# Shaping a minibinder for a Mut7-C RNAse domain

A proline flanked by a glutamate and a leucine sits in an arginine-rich loop of the target, a Mut7-C RNAse domain-containing protein from Pseudomonadota. A 72-residue minibinder lies along this loop and reaches across a neighboring strand and helices. All structures and binding effects described here are computed, not measured.

Target sequence: MPSSTTSCRAGVRPLLRLRPEPLRRLRFVADAHLGGLARRLRMLGFDTRWHNDLGDAALAELAVREHRILLSRDRGLLMRQIVTHGCYLRQTGTETQLRELIERLQLCAEIAPFTRCLECNALLAGIDVAEAEREIPEGVRQCASAYWRCSGCQRIYWKGSHWEAMRRRIARMCPDWVTD

Starting binder: EKEEYQIIFVLPEENEEAEKRYRELHEEFQAAKSPEEQKEVIRKLAELARESGARLFIFNLDNGKHYYFSAQ

Predicted complex (target, then binder):
Amino acid sequence: MPSSTTSCRAGVRPLLRLRPEPLRRLRFVADAHLGGLARRLRMLGFDTRWHNDLGDAALAELAVREHRILLSRDRGLLMRQIVTHGCYLRQTGTETQLRELIERLQLCAEIAPFTRCLECNALLAGIDVAEAEREIPEGVRQCASAYWRCSGCQRIYWKGSHWEAMRRRIARMCPDWVTD
Amino acid sequence: EKEEYQIIFVLPEENEEAEKRYRELHEEFQAAKSPEEQKEVIRKLAELARESGARLFIFNLDNGKHYYFSAQ
Repeated sequence: MPSSTTSCRAGVRPLLRLRPEPLRRLRFVADAHLGGLARRLRMLGFDTRWHNDLGDAALAELAVREHRILLSRDRGLLMRQIVTHGCYLRQTGTETQLRELIERLQLCAEIAPFTRCLECNALLAGIDVAEAEREIPEGVRQCASAYWRCSGCQRIYWKGSHWEAMRRRIARMCPDWVTD
Repeated sequence: EKEEYQIIFVLPEENEEAEKRYRELHEEFQAAKSPEEQKEVIRKLAELARESGARLFIFNLDNGKHYYFSAQ
């Protein structure tokens, strides 16, 4: 590859990784291999798109169109001309990838669990306990103090043992983070 | 010649002066022809981030190093 690339060539040009306008907040799109990371980011309240069947070109276009940071372990994808905001992940496991991202983008203060659906990324809203328990079959009902419903797929969430495990992980990664 | 950077500049609230300066720096970065020129624009972006309350994250794709700048 030529060391001086100020002119346009097929598939290669002088790289410019600065977006023409600033971002207002950190939102993500994860490549197909990062479904586990996407789910964890949603659990922590981060708006994260993920599709298991989206090719590289479409993924890059989505990232630009929606002003999202493209998450990938594929340097070639991140170096495409249209990709202006990306984050290369060096770690291969979901938990270590999450820690890597939180540290590099200083995300601790922005963690807000129970705001995003793990499955469809839509917003969650708190719902009345009586309303929630009426909709849940008695055999699966939880005696939780709070429930949330996904505005997209209507899935109901509450704080169970899975949440308690995640809460402890957050506390280790973000010592100053506090949940009620 | 130029290094491959991915740069994330987050300005949570509208700030007309900061956004105008950012666009000037964007043009300067586009025009940069060497790693030294790129680093000078990055230094200016860091100053802008400190002055405007923006957050600046930089990832160098060639060596994997990353940097974070924000207001003090």

Each design alters the working design, the best one so far. Substitutions always refer to the binder.

## Design 1: E13I and L45F

With E13I and L45F, the modelled interface improves greatly, and both enter the working design. Phe45, in the binder's second helix, keeps leucine's contact with target Leu18 and offers more nonpolar surface. Loop residue 13 gives up a marginal contact with target Arg24, while binder Glu14 now meets that arginine and Glu19 meets target Pro22. Neither substitution can take sole credit.

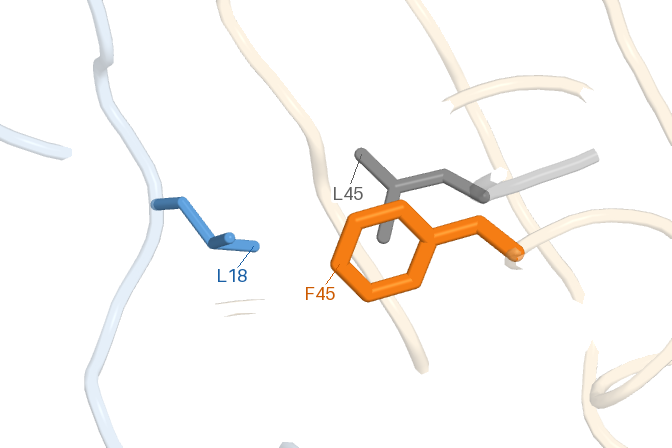
L45F beside target Leu18, with the old side chain gray, the new one orange and target residues blue. The close-ups each come from a single predicted structure, whose polar contacts are dashed; only those that persist from model to model count as bonds in the text.

## Design 2: F9I

F9I is predicted to bind much worse and is dropped. In the binder's first strand, either residue touches target Pro22 and pairs backbone to backbone with target Leu23. The unchanged contacts leave the loss unexplained, though a flat ring may fit proline better than a branched chain does.

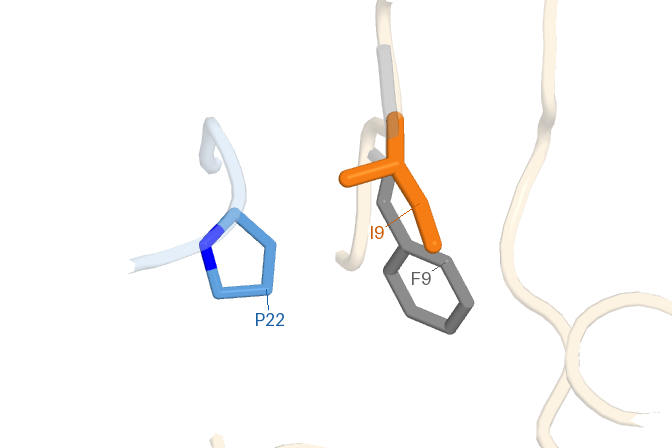
F9I beside target Pro22.

## Design 3: R55K and F59M

R55K with F59M is expected to hurt badly, so neither stays. Both lie in the binder's second strand. Lysine keeps the charge but loses arginine's salt bridge to target Glu110 and its hydrogen bond to the Gln106 backbone. Met59 still meets target Arg104 but trades Leu105 for Arg90. Either change could be responsible.

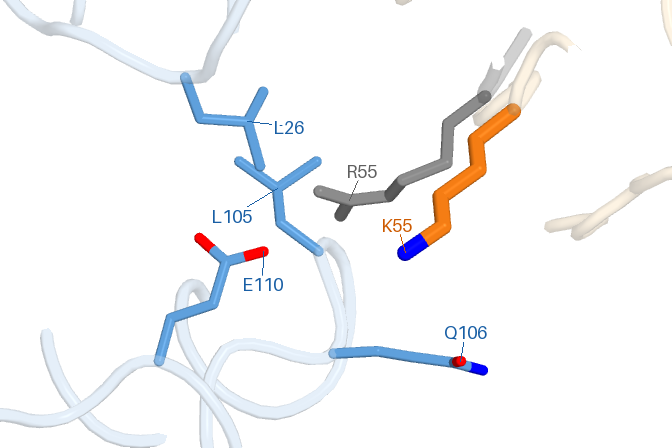
R55K among target Leu26, Leu105, Gln106 and Glu110.

## Design 4: Y22R and F29D

The modelled interface deteriorates sharply with Y22R and F29D, which are discarded. Binder Tyr22 covers target Leu18 and Pro20 through Pro22, and hydrogen-bonds to the Arg19 backbone. Arginine retains only Pro22 and adds a hydrogen bond to target His85. Position 29 has no lasting target contact either way. Two new charges in the first helix may disturb its packing.

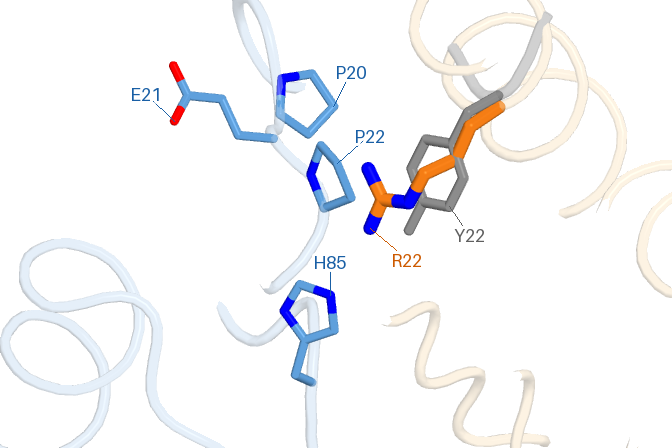
Y22R near target Pro20, Glu21, Pro22 and His85, with the old binder overlaid on the new pose.

## Design 5: E14D and R55Y

E14D and R55Y are predicted to weaken binding greatly and are set aside. In the binder's loop, Asp14 turns a simple contact with target Arg24 into a salt bridge, while Tyr55 loses the bonds to target Gln106 and Glu110. A new salt bridge does not guarantee a better design.

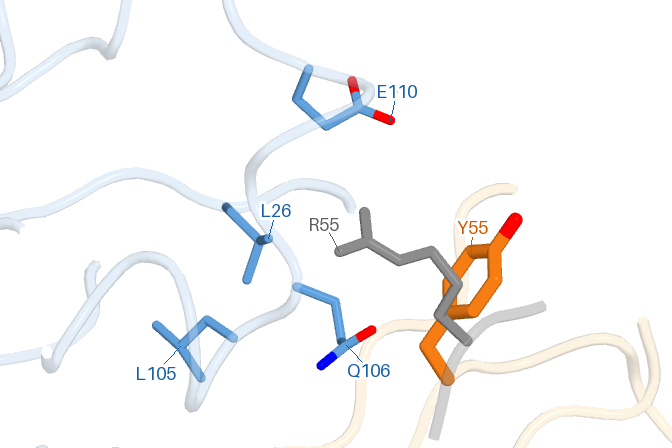
R55Y among target Leu26, Leu105, Gln106 and Glu110.

## Design 6: H26L and Q38V

H26L plus Q38V is expected to hurt, and the working design stands. In the first helix, binder Leu26 keeps histidine's contact with target Pro20 but exchanges Leu18 for Leu15. Binder Leu11 and Tyr22 also lose contact with target Pro22 and Glu21, respectively. Position 38 makes no lasting target contact, although valine could destabilize its helix.

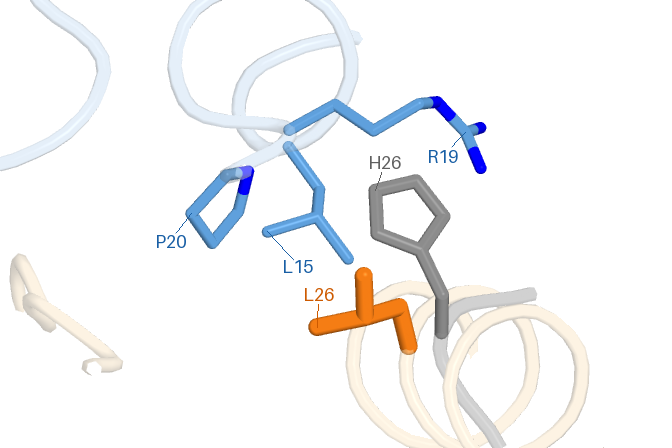
H26L near target Leu15, Arg19 and Pro20, with the old binder overlaid on the new pose.

## Design 7: F29L and R55F

F29L and R55F leave predicted binding about the same and are not adopted. Position 29 stays out of steady contact, and Phe55 loses arginine's bonds to target Gln106 and Glu110. New contacts elsewhere, including binder Gln6 with target Tyr88, may compensate. Losing those bonds therefore cannot by itself explain designs 3 and 5.

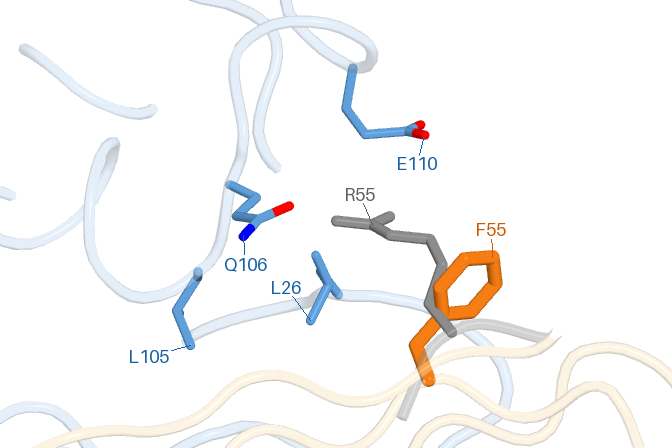
R55F among target Leu26, Leu105, Gln106 and Glu110.

## Design 8: Y22L

Y22L makes little difference to the modelled interface, and tyrosine stays. Leucine keeps only the contact with target Pro22, which binder Phe9 stops touching. Tyrosine's wider reach seems dispensable, so design 4 more likely suffers from its new charges than from the missing ring.

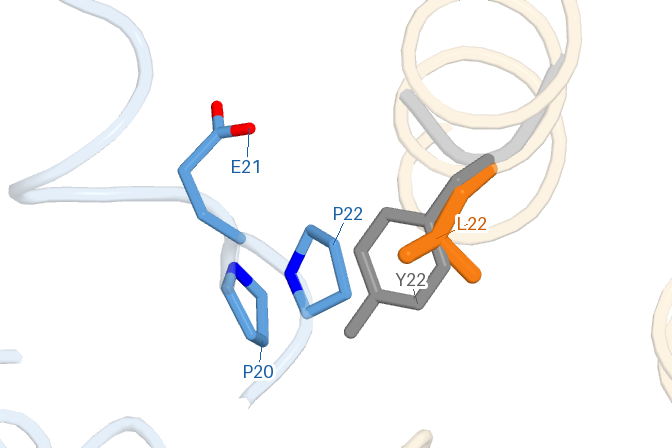
Y22L beside target Pro20, Glu21 and Pro22, with the old binder overlaid on the new pose.

## Design 9: F59Y

F59Y is predicted to bind better and joins the working design. The ring stays against target Arg104, exchanges Leu105 for Tyr88 and gains a hydrogen bond to Arg90. Tyrosine plausibly suits this spot because it combines a flat face with a hydroxyl that can accept a bond from arginine.

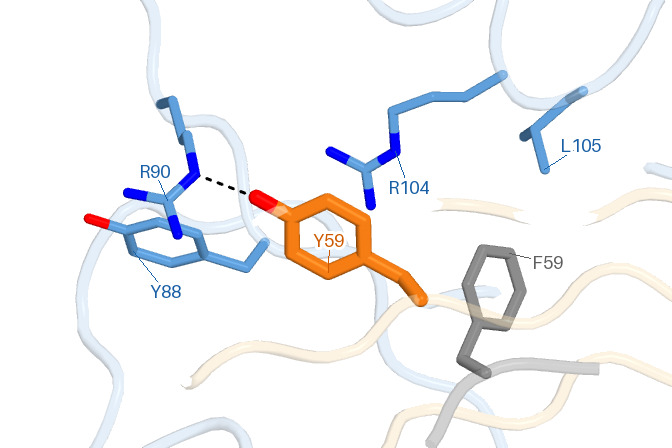
F59Y among target Tyr88, Arg90, Arg104 and Leu105.

## Design 10: Q6N and L61M

Q6N and L61M are expected to help, and both carry forward. In the first strand, the shorter Asn6 keeps contact with target Gly86 and Cys87 and the hydrogen bond to the Tyr88 backbone, but no longer rests against Tyr88. In a binder loop, flexible Met61 preserves leucine's contacts with target Arg75, Tyr88 and Arg90 and also reaches Met79. That added packing may contribute, but neither substitution is tested alone.

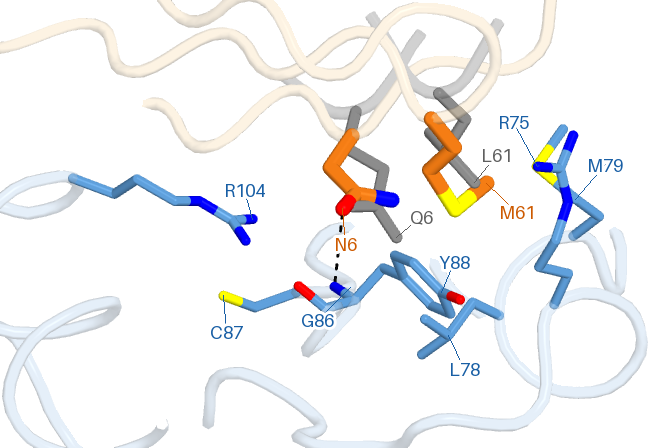
Q6N and L61M among target Arg75, Leu78, Met79, Gly86, Cys87, Tyr88 and Arg104.

## Design 11: E4Q

Predicted binding holds level with E4Q, which is not kept. Near the binder's N-terminus, a hydrogen bond replaces the salt bridge to target Arg75, and contact with Met79 persists. A neutral polar partner appears sufficient here.

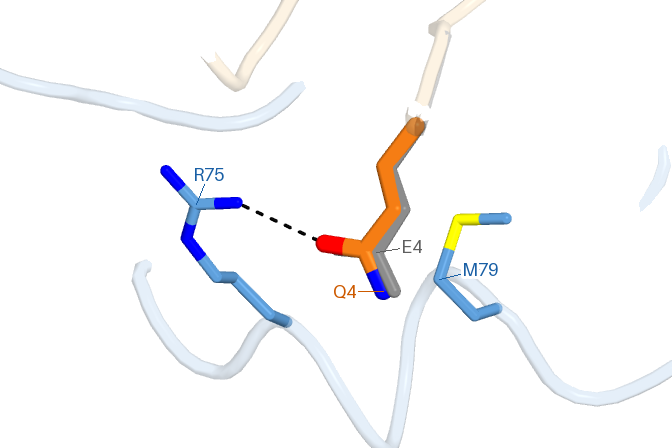
E4Q beside target Arg75 and Met79.

## Design 12: N6S and Y59K

N6S with Y59K is predicted to bind far worse, and both are rejected. Ser6 hydrogen-bonds to target Arg104 and the Gly86 backbone but abandons Cys87 and Tyr88. Lys59 loses target Tyr88 and Arg90 and brings positive charge close to Arg104. Binder Met61 also loses its backbone bond to Arg90. Repulsion is a plausible cause, though serine may share the blame.

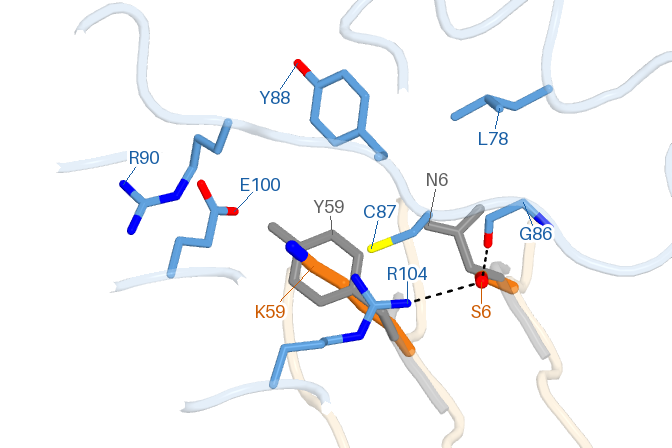
N6S and Y59K among target Leu78, Gly86, Cys87, Tyr88, Arg90, Glu100 and Arg104.

## Design 13: I13E and Y22W

The modelled interface is essentially unchanged by I13E and Y22W, so neither is retained. Trp22 covers the same target stretch as tyrosine, Pro20 through Pro22, and residue 13 only grazes target Arg24 either way. Tolerance of the restored glutamate hints that L45F matters more in design 1, although tryptophan could mask a loss.

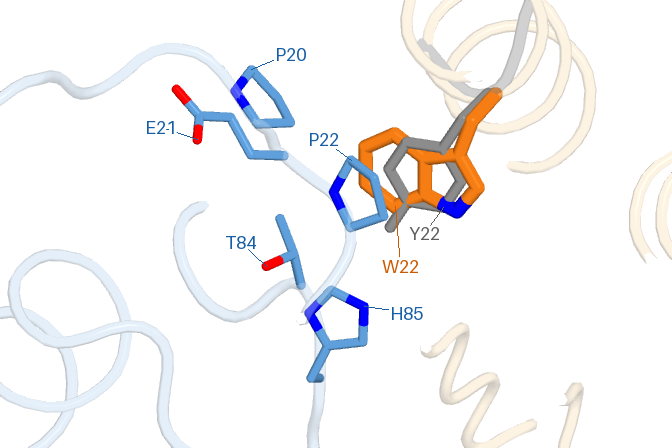
Y22W near target Pro20, Glu21, Pro22, Thr84 and His85.

## Design 14: R23L

R23L is expected neither to help nor to hurt, and arginine remains. From the first helix, leucine keeps the contacts with target Arg19 and Pro20 while removing a positive charge near Arg19. That apparent repulsion seems to cost little.

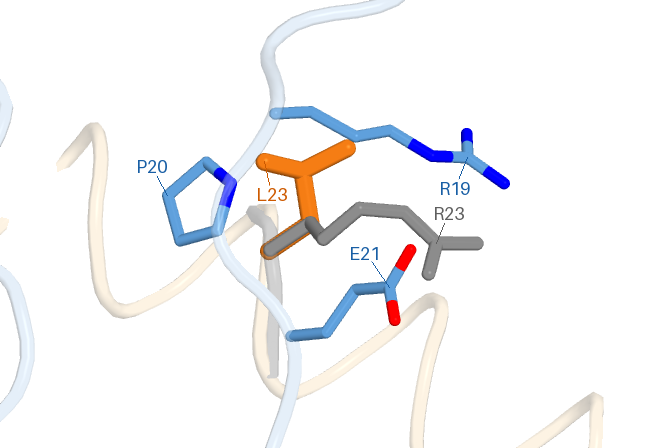
R23L beside target Arg19, Pro20 and Glu21.

## Design 15: Y5Q

With Y5Q, the modelled interface deteriorates markedly, and the substitution is dropped. Binder Tyr5 only brushes target Met79, and glutamine makes no lasting contact. Yet its neighbors suffer: Glu4 loses its salt bridge to target Arg75, and Asn6 loses target Cys87. The ring may help hold the start of the strand in position.

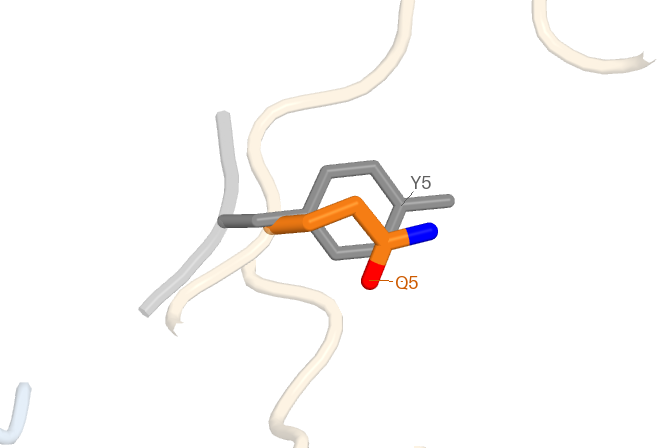
Y5Q, with no target residue close enough to be drawn.

## Design 16: R55V and Y59F

R55V and Y59F are predicted to weaken binding and are not taken up. Val55 loses the bonds to target Gln106 and Glu110. Phe59 touches target Tyr88, Arg90 and Arg104 but cannot hydrogen-bond to Arg90, and binder Met61 loses its bond there too. This agrees with design 9, though valine may also contribute.

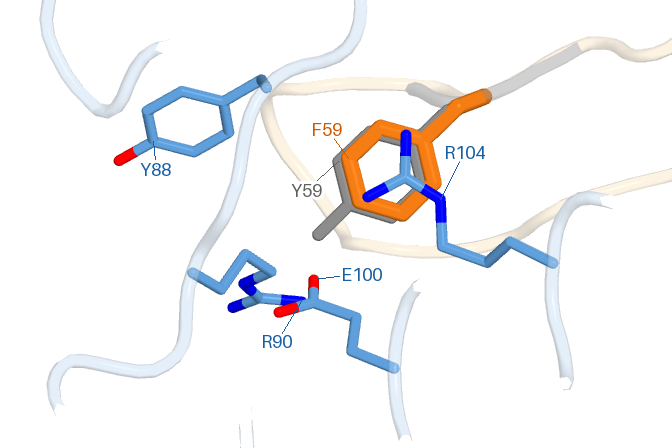
Y59F among target Tyr88, Arg90, Glu100 and Arg104.

## What this target wants

Design 10 is the best overall, carrying Q6N, E13I, L45F, F59Y and L61M. It is predicted to bind much better than the starting binder, with a confidently modelled interface.

Final binder: EKEEYNIIFVLPIENEEAEKRYRELHEEFQAAKSPEEQKEVIRKFAELARESGARLFIYNMDNGKHYYFSAQ

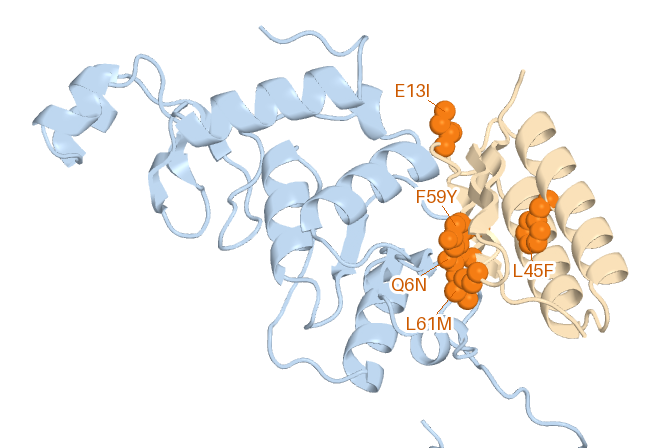
The final complex, with the target pale blue, the binder pale orange and side chains that differ from the start as orange spheres.

The predictions favor a nonpolar binder strand at positions 8 to 11, with its backbone paired to target Leu23 and phenylalanine at 9 against target Pro22. They favor tyrosine at 59, between target Tyr88, Arg90 and Arg104, and the combination of Asn6 and Met61 near target Cys87 and Met79. Tyr5 and Phe45 appear worth keeping, although neither touches the target steadily in the final model.

Binder position 22 accepts leucine, tyrosine or tryptophan, position 4 glutamate or glutamine, and position 23 arginine or leucine. Arg55 facing target Glu110 is a sensible default, though not indispensable.

The predictions disfavor isoleucine at 9 and glutamine at 5. Less certainly, because they come paired with other substitutions, they disfavor lysine or methionine at 59, leucine at 26 and new charges at 22 and 29.